# Design review: a nanobody against Bifidobacterium CasB

The target was the CRISPR-associated protein CasB from Bifidobacterium.

Target sequence: MANSYLAWARPRFARLQDGYLNGTYTRADLANLRNSFKKPCGSDPKASKWSLNGMDYRGYAKPTRMEQASWYAFGLYAYHQQGNQYKPMYKEGERFNKALRILADTGEDVDELYRKLLNTHNMQEAAPFCLRIIRLLNEHDIPLDHALLALDLARLNKPDSANMVRRDWSRLLD

Starting nanobody, numbered sequentially along the chain: QVQLVESGGGLVQPGRSLRLSCAASGYTISRKSSAWYRQAPGKQRELVASILGADYTEYADSVKGRFTISRDNGKNTVYLQMNSLKPEDTAVYYCNVGGRKYWGQGTQVTVSS

This is the structural model for those sequences.
């Protein structure tokens, strides 16, 4: 499941990024992904084109945890890369907890924001705080692997894995 | 008013070294994003090296082990040490500080026999 998602998602993040940095032909796609971030998962075909279409297992009546996480992660990438045609913000293998540590090292006052993120109960509650963090990462040119972030977000909605994600995030902050 | 003054470029033979400097005034670079980019004729500008936060560094795969980015906070200067230079390193090198806010004018590096 996790390996399947990464194999599907990482090339799509890379292609979306290449189209923005090397030819600007995905500029409209990034705007669509940003505009859809707060919309119900799957409700905008222009965003689904990147974040959902072709995924192995799709929900019928409502999105799966992985679909919802992917929807958020592609929107978060689009915000992360916004206004930056010089440095790729998608960087394979760069975990979210590392990005959080580098951001704190810049002297940004993030203690309250990180505490609020860690006190959320699911990915839907976490997503707005992730967006606030992504905007700061954008200001500091701090990259991450948004496919790995999607996996973290999906795990926040699984009781047997959510605490492991929060522990991982908080361990690097200390 | 922010000024970035780049120096250290030039023409060198393959295998030699150069050290680029980017002295900043009007902006304190400590703990901020600093980077070197390069652009060869007919190619897109590419990230060469960056330093983020206190001391987190990043390098393009093509320069790992040969190039080193560093900062001297006392002189408010960012450096790029370029060792074992190759003809494919030929480009205009640009200093960038403050994320995408401030750019140098560029300094030419030419590696040729």

All structures and binding effects described here were computed rather than measured.

## Trial 1: phenylalanine in place of Gly99

Gly99, in the binder's CDR3, only grazed the target's Asp141. With phenylalanine in its place, predicted binding was greatly reduced, and the complex could not be modelled reliably. The ring may have lacked room, or the loop may have needed glycine's backbone freedom.

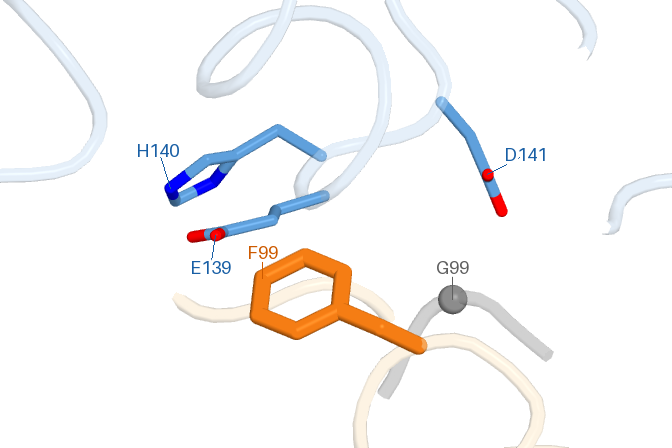
Phenylalanine (orange) in place of Gly99 (gray), with the target's Glu139, His140 and Asp141 in blue. The close-ups each come from a single predicted structure, whose polar contacts are dashed; the discussion ignores those that don't recur across predictions.

## Trial 2: phenylalanine in place of Arg31

Phenylalanine replaced Arg31 of CDR1, which hydrogen-bonded to the backbone of the target's Asp105. The variant was predicted to bind far worse than the starting design. No dependable pose emerged, plausibly because a phenyl ring cannot donate a hydrogen bond as arginine does.

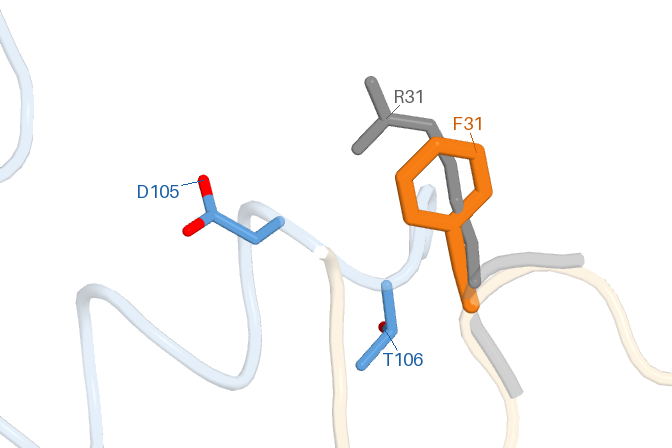
Phenylalanine in place of Arg31, beside the target's Asp105 and Thr106.

## Trial 3: lysine in place of Arg100

In CDR3, Arg100 formed a salt bridge with the target's Asp141, hydrogen-bonded to Asn138 and the backbones of Gly83 and Asn138, and lay against Asn84 and Tyr86. With lysine in its place, predicted affinity increased, and this design became the incumbent.

Lys100 rested against the target's Gly83 and kept a hydrogen bond to Asn138, while the binder's Leu52 gained contact with Asp141. The slimmer cation may have let the surfaces settle together, outweighing the lost polar contacts.

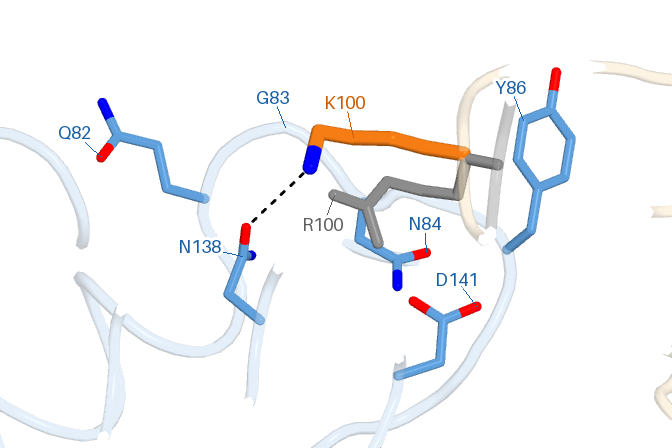
Lysine in place of Arg100, among the target's Gly83, Asn84, Tyr86, Asn138 and Asp141.

## Trial 4: phenylalanine in place of Tyr56

Tyr56 of CDR2 lay against the target's Lys98 and Ile102 and hydrogen-bonded to Lys98. Phenylalanine, which removed only the hydroxyl, was predicted to diminish binding sharply. The binder could no longer be placed with confidence, suggesting that the hydroxyl helped anchor CDR2 on this target helix.

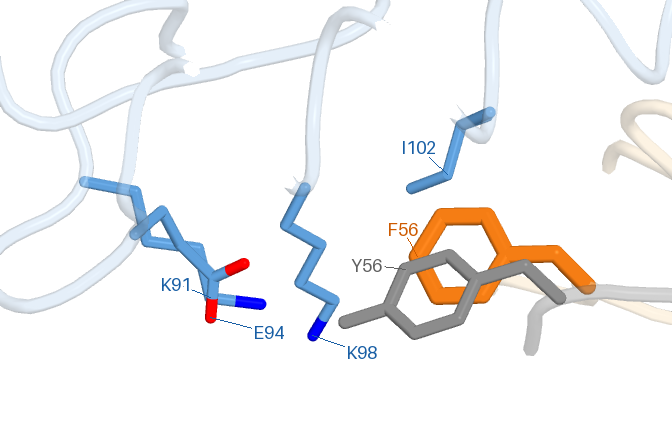
Phenylalanine in place of Tyr56, with the target's Lys91, Glu94, Lys98 and Ile102.

## Trial 5: threonine in place of Ser34

Threonine added a methyl group at Ser34, a CDR1 residue with no consistent target contact. The modelled interface improved, and the mutation joined Lys100 in the incumbent.

Thr34 made no consistent contact either. However, the binder's Lys100 left the target's Gly83 and Asn138 to lie against Tyr86 and form a backbone hydrogen bond with it, while framework Arg45 lost contact with that tyrosine. The effect was probably indirect, with the branched side chain perhaps steadying the nanobody's local structure.

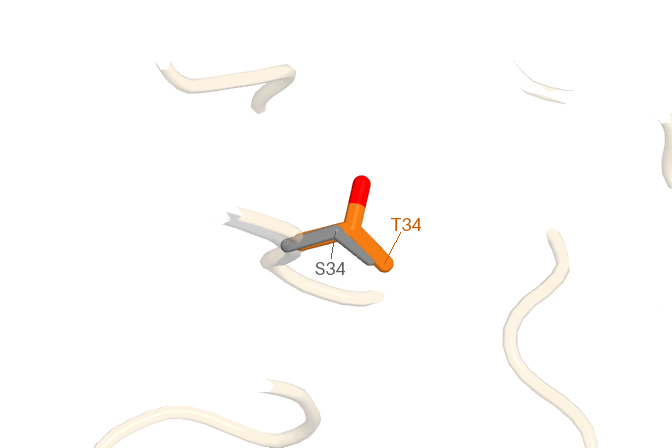
Threonine in place of Ser34, with no target residue near enough to be drawn.

## Trial 6: asparagine in place of Ser33

Ser33 of CDR1 made only slight contact with the target's His140 and Asp141. Asparagine there was predicted to bind worse than the incumbent.

Asn33 hydrogen-bonded to the backbone of the target's His140, and the binder's Gln44 to that of Leu21. Meanwhile the binder lost its Arg31 contact with Thr106, its Leu52 contact with Ile142 and its Lys100 backbone bond to Tyr86. Accommodating the longer side chain apparently cost more than the new bonds returned.

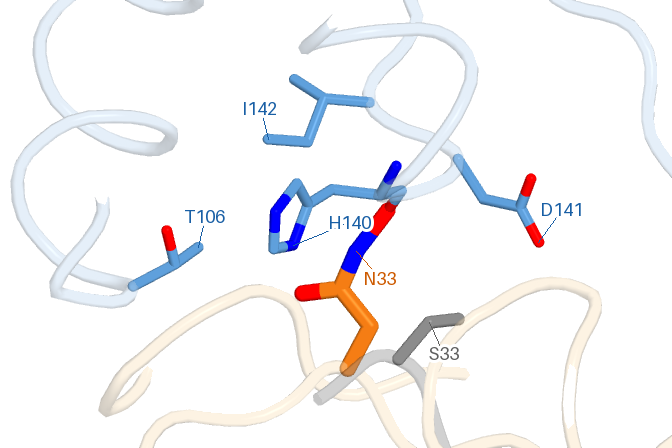
Asparagine in place of Ser33, near the target's Thr106, His140, Asp141 and Ile142.

## Trial 7: leucine in place of Ser50

Leucine replaced Ser50, a CDR2 residue that brushed the target's Lys87. Predicted affinity decreased steeply, and no reliable pose was found. A bulky hydrophobic group may have fitted poorly in these polar surroundings.

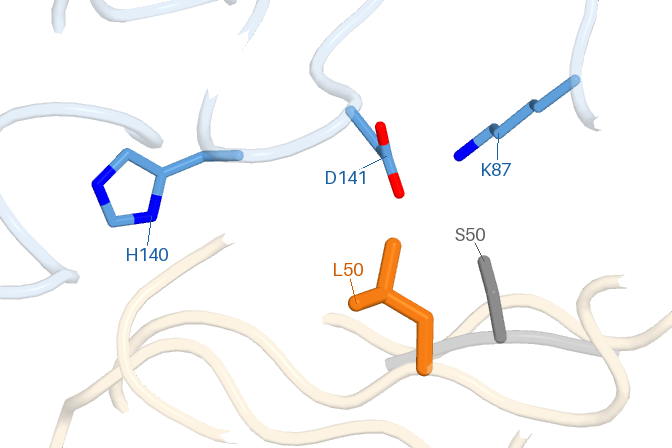
Leucine in place of Ser50, with the target's Lys87, His140 and Asp141.

## Trial 8: lysine in place of Ser50

The same serine, at the edge of the target's Lys87, was changed to lysine. Predicted binding was greatly reduced, leaving the arrangement of the complex uncertain. Repulsion from Lys87 was possible, but size offered a simpler explanation for both leucine and lysine.

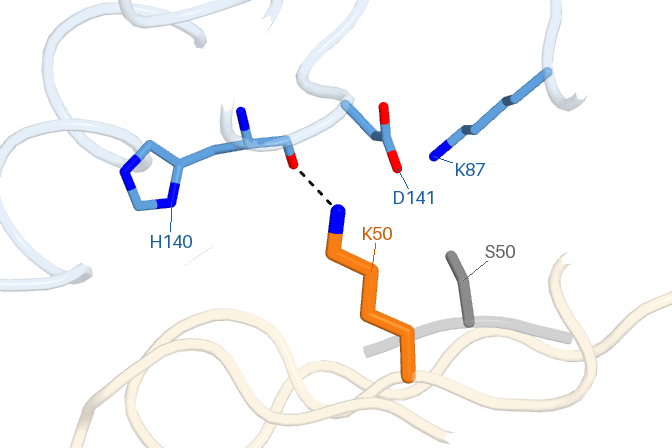
Lysine in place of Ser50, with the target's Lys87, His140 and Asp141.

## Trial 9: aspartate in place of Tyr56

Aspartate put a negative charge where Tyr56 had hydrogen-bonded to the target's Lys98 and covered Lys98 and Ile102. The modelled interface deteriorated severely.

Asp56 formed a salt bridge with Lys98 and still touched Ile102. Elsewhere the binder gained contacts with the target's Thr106, Tyr86 and Pro143, but its Leu52 lost Ile142 and its Lys100 lost Tyr86. Taken with the phenylalanine result, this suggested that the site needed both tyrosine's ring and its hydroxyl.

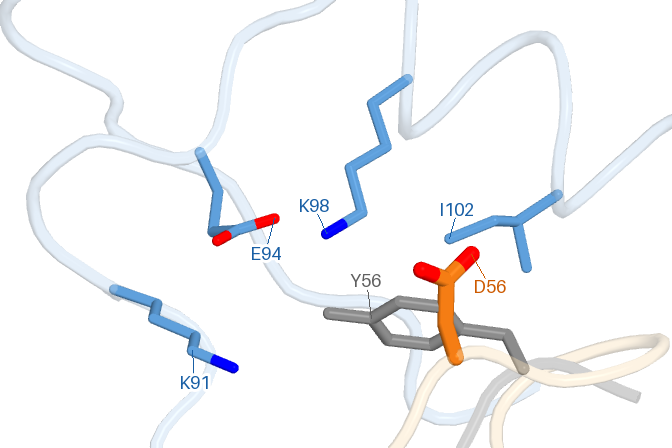
Aspartate in place of Tyr56, with the target's Lys91, Glu94, Lys98 and Ile102.

## Trial 10: histidine in place of Lys100

Lys100 held the target's Tyr86 through packing and a backbone hydrogen bond. With histidine there, predicted binding was essentially unchanged, and the incumbent kept lysine.

His100 lay against the target's Asn84 and Asn138 and hydrogen-bonded to Asp141, while the binder's Arg45 returned to Tyr86. This position seemed to offer alternative contacts of similar value.

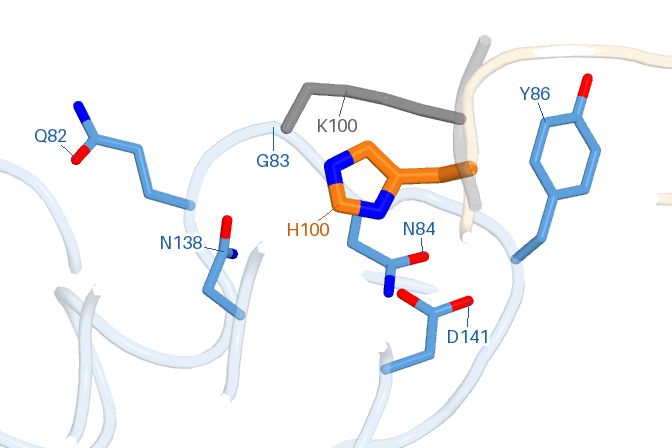
Histidine in place of Lys100, among the target's Asn84, Tyr86, Asn138 and Asp141.

## Trial 11: alanine in place of Ser50

Alanine removed the hydroxyl of Ser50, which lightly contacted the target's Lys87. Predicted affinity decreased, though less than with leucine or lysine. Ala50 kept the same marginal contact, so the contacts did not explain the loss. The position appeared to prefer a residue both small and polar.

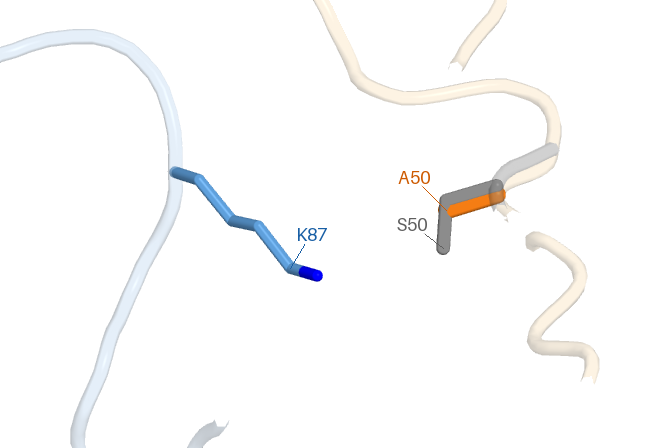
Alanine in place of Ser50, beside the target's Lys87.

## Trial 12: glutamine in place of Leu52

Leu52 of CDR2 sat against the target's Asp141 and Ile142. Glutamine in its place was predicted to diminish binding greatly, and gave no trustworthy pose. Its polar amide was probably a poor substitute for leucine's hydrocarbon next to Ile142.

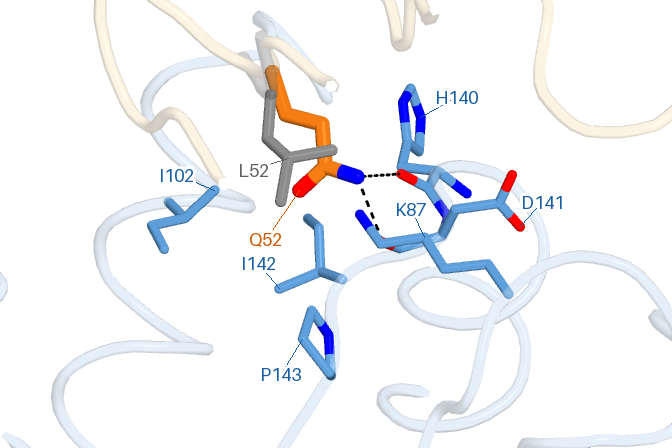
Glutamine in place of Leu52, near the target's Ile102, Asp141, Ile142 and Pro143.

## Trial 13: alanine in place of Gly53

Alanine added a methyl group at Gly53, where CDR2 skimmed the target's Ile102, Asp105 and Thr106. The variant was predicted to bind far worse and could not be positioned reliably. Either the loop passed too close to the helix to admit a side chain, it seemed, or its turn required glycine.

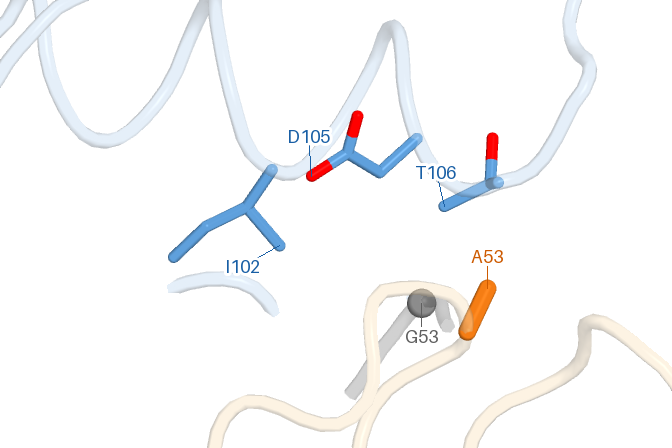
Alanine in place of Gly53, overlaid on the incumbent's pose, with the target's Ile102, Asp105 and Thr106.

## Trial 14: isoleucine in place of Arg31

In the incumbent, Arg31 hydrogen-bonded to the backbone of the target's Asp105 and also leaned on Thr106. With isoleucine there, predicted binding was sharply reduced, and the pose was unresolved. As with phenylalanine, hydrophobic surface apparently could not replace a long hydrogen-bond donor.

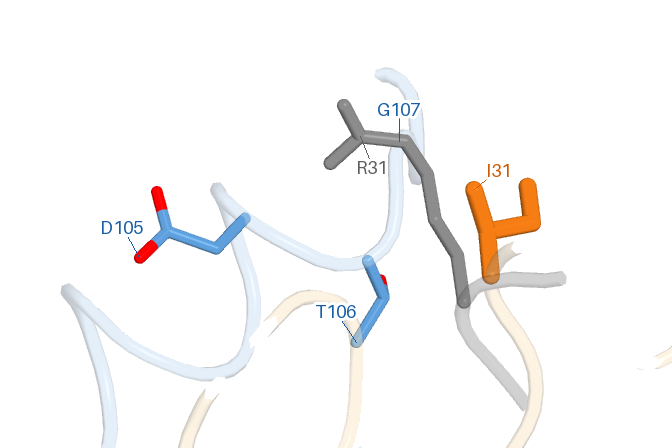
Isoleucine in place of Arg31, overlaid on the incumbent's pose, with the target's Asp105, Thr106 and Gly107.

## Trial 15: histidine in place of Ala54

Histidine replaced Ala54 of CDR2, which just reached the target's Asp105. The modelled interface deteriorated markedly. His54 gained no firmer contact, and the binder's Lys100 lost both its packing and its backbone bond with the target's Tyr86. The ring may have disturbed the binder's seating, although the local contacts showed no clear cause.

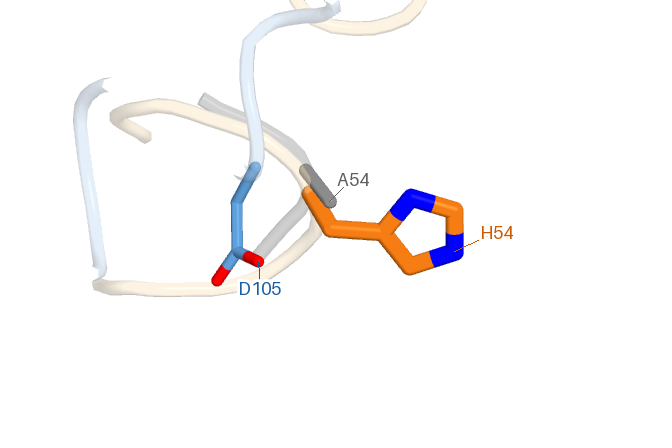
Histidine in place of Ala54, beside the target's Asp105.

## Trial 16: glutamine in place of Arg31

Glutamine supplied a neutral polar group where Arg31 had engaged the target's Asp105 backbone and Thr106. Predicted affinity decreased greatly.

Gln31 scarcely reached either residue. The binder's Lys100 moved from the target's Tyr86 to Gly83 and Asn84, and its Arg45 regained Tyr86. All three replacements of Arg31 thus pointed to a need for arginine's reach and hydrogen bonding, and perhaps its charge near the end of the target helix.

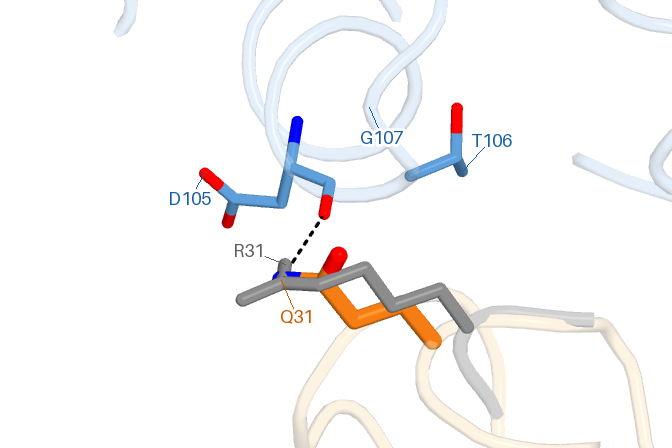
Glutamine in place of Arg31, with the target's Asp105, Thr106 and Gly107.

## Trial 17: histidine in place of Asn96

Asn96 of CDR3 made glancing contact with the target's Tyr86 and Asp141. Histidine left predicted binding about the same and was not carried forward. His96 rested against Tyr86, and the binder's Lys100 gained a hydrogen bond to the target's Asn138. The cost of burying polar groups may have offset these additions.

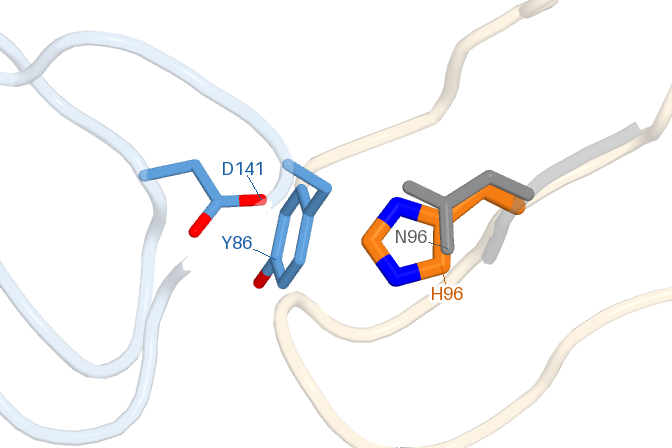
Histidine in place of Asn96, near the target's Tyr86 and Asp141.

## Trial 18: tyrosine in place of Glu58

Glu58 of CDR2 formed salt bridges with the target's Lys87 and Lys91. With tyrosine in its place, the design was predicted to bind far worse.

Tyr58 merely lay against Lys87, and the pose shifted. The binder's Ser33 and Tyr37 gained hydrogen bonds to the target's His140 and Asp141, respectively, and its Leu47 met Tyr86. However, its Arg31 lost Asp105 and Thr106, and its Tyr56 lost the bond to Lys98. The salt bridges had probably helped hold the whole interface in register.

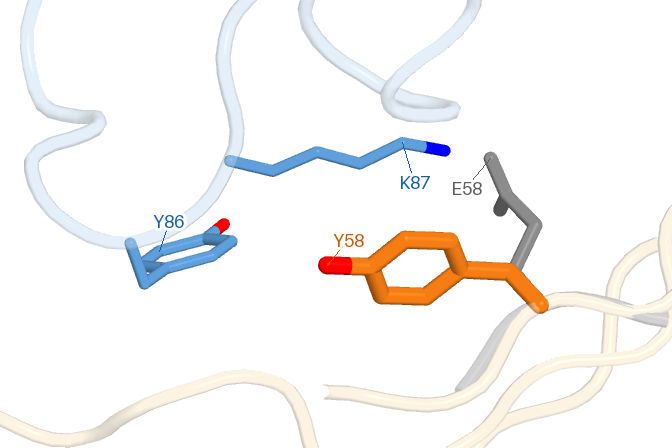
Tyrosine in place of Glu58, with the incumbent overlaid on the variant's pose beside the target's Tyr86 and Lys87.

## The final design

The best design carried lysine in place of Arg100 and threonine in place of Ser34. It was predicted to bind far better than the starting nanobody, and its interface was modelled with confidence.

Final sequence: QVQLVESGGGLVQPGRSLRLSCAASGYTISRKSTAWYRQAPGKQRELVASILGADYTEYADSVKGRFTISRDNGKNTVYLQMNSLKPEDTAVYYCNVGGKKYWGQGTQVTVSS

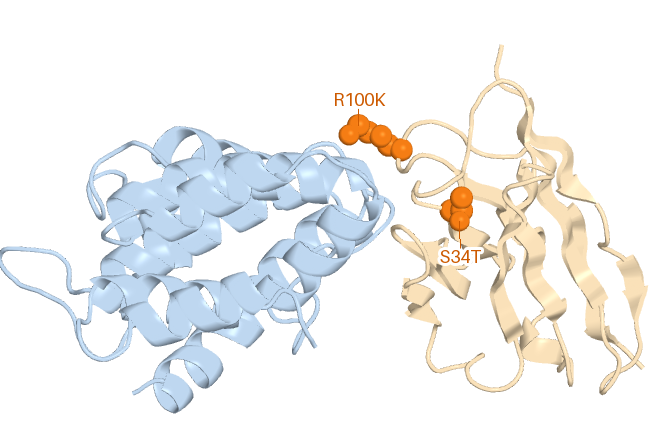
The final complex, with the target pale blue, the binder pale orange, and Thr34 and Lys100 as orange spheres.

## What the predictions favored

The predictions favored a CDR2 closely matched to the target. The binder's acidic Glu58 paired with the target's Lys87 and Lys91, Tyr56 offered its ring to Lys98 and Ile102 and its hydroxyl to Lys98, and hydrophobic Leu52 covered Asp141 and Ile142. In CDR1, Arg31 supplied a long, charged donor for the target's Asp105 backbone.

The target's Tyr86 was held by the binder's Lys100 and framework aromatics Tyr37 and Trp103. Binder position 100 did about equally well with lysine or histidine, and lysine was preferred to arginine. Threonine was preferred to serine at position 34 despite making no steady contact. The binder's Asp55 remained near the like-charged Asp105 of the target, a possible liability that went untested.

The predictions argued against enlarging the binder's Ser33, Ser50, Gly53 or Ala54, removing the hydroxyl of Ser50 or Tyr56, making Leu52 polar, or giving up the charges of Arg31 and Glu58. They favored keeping these small residues and anchors together over adding a hydrogen bond or salt bridge at their expense.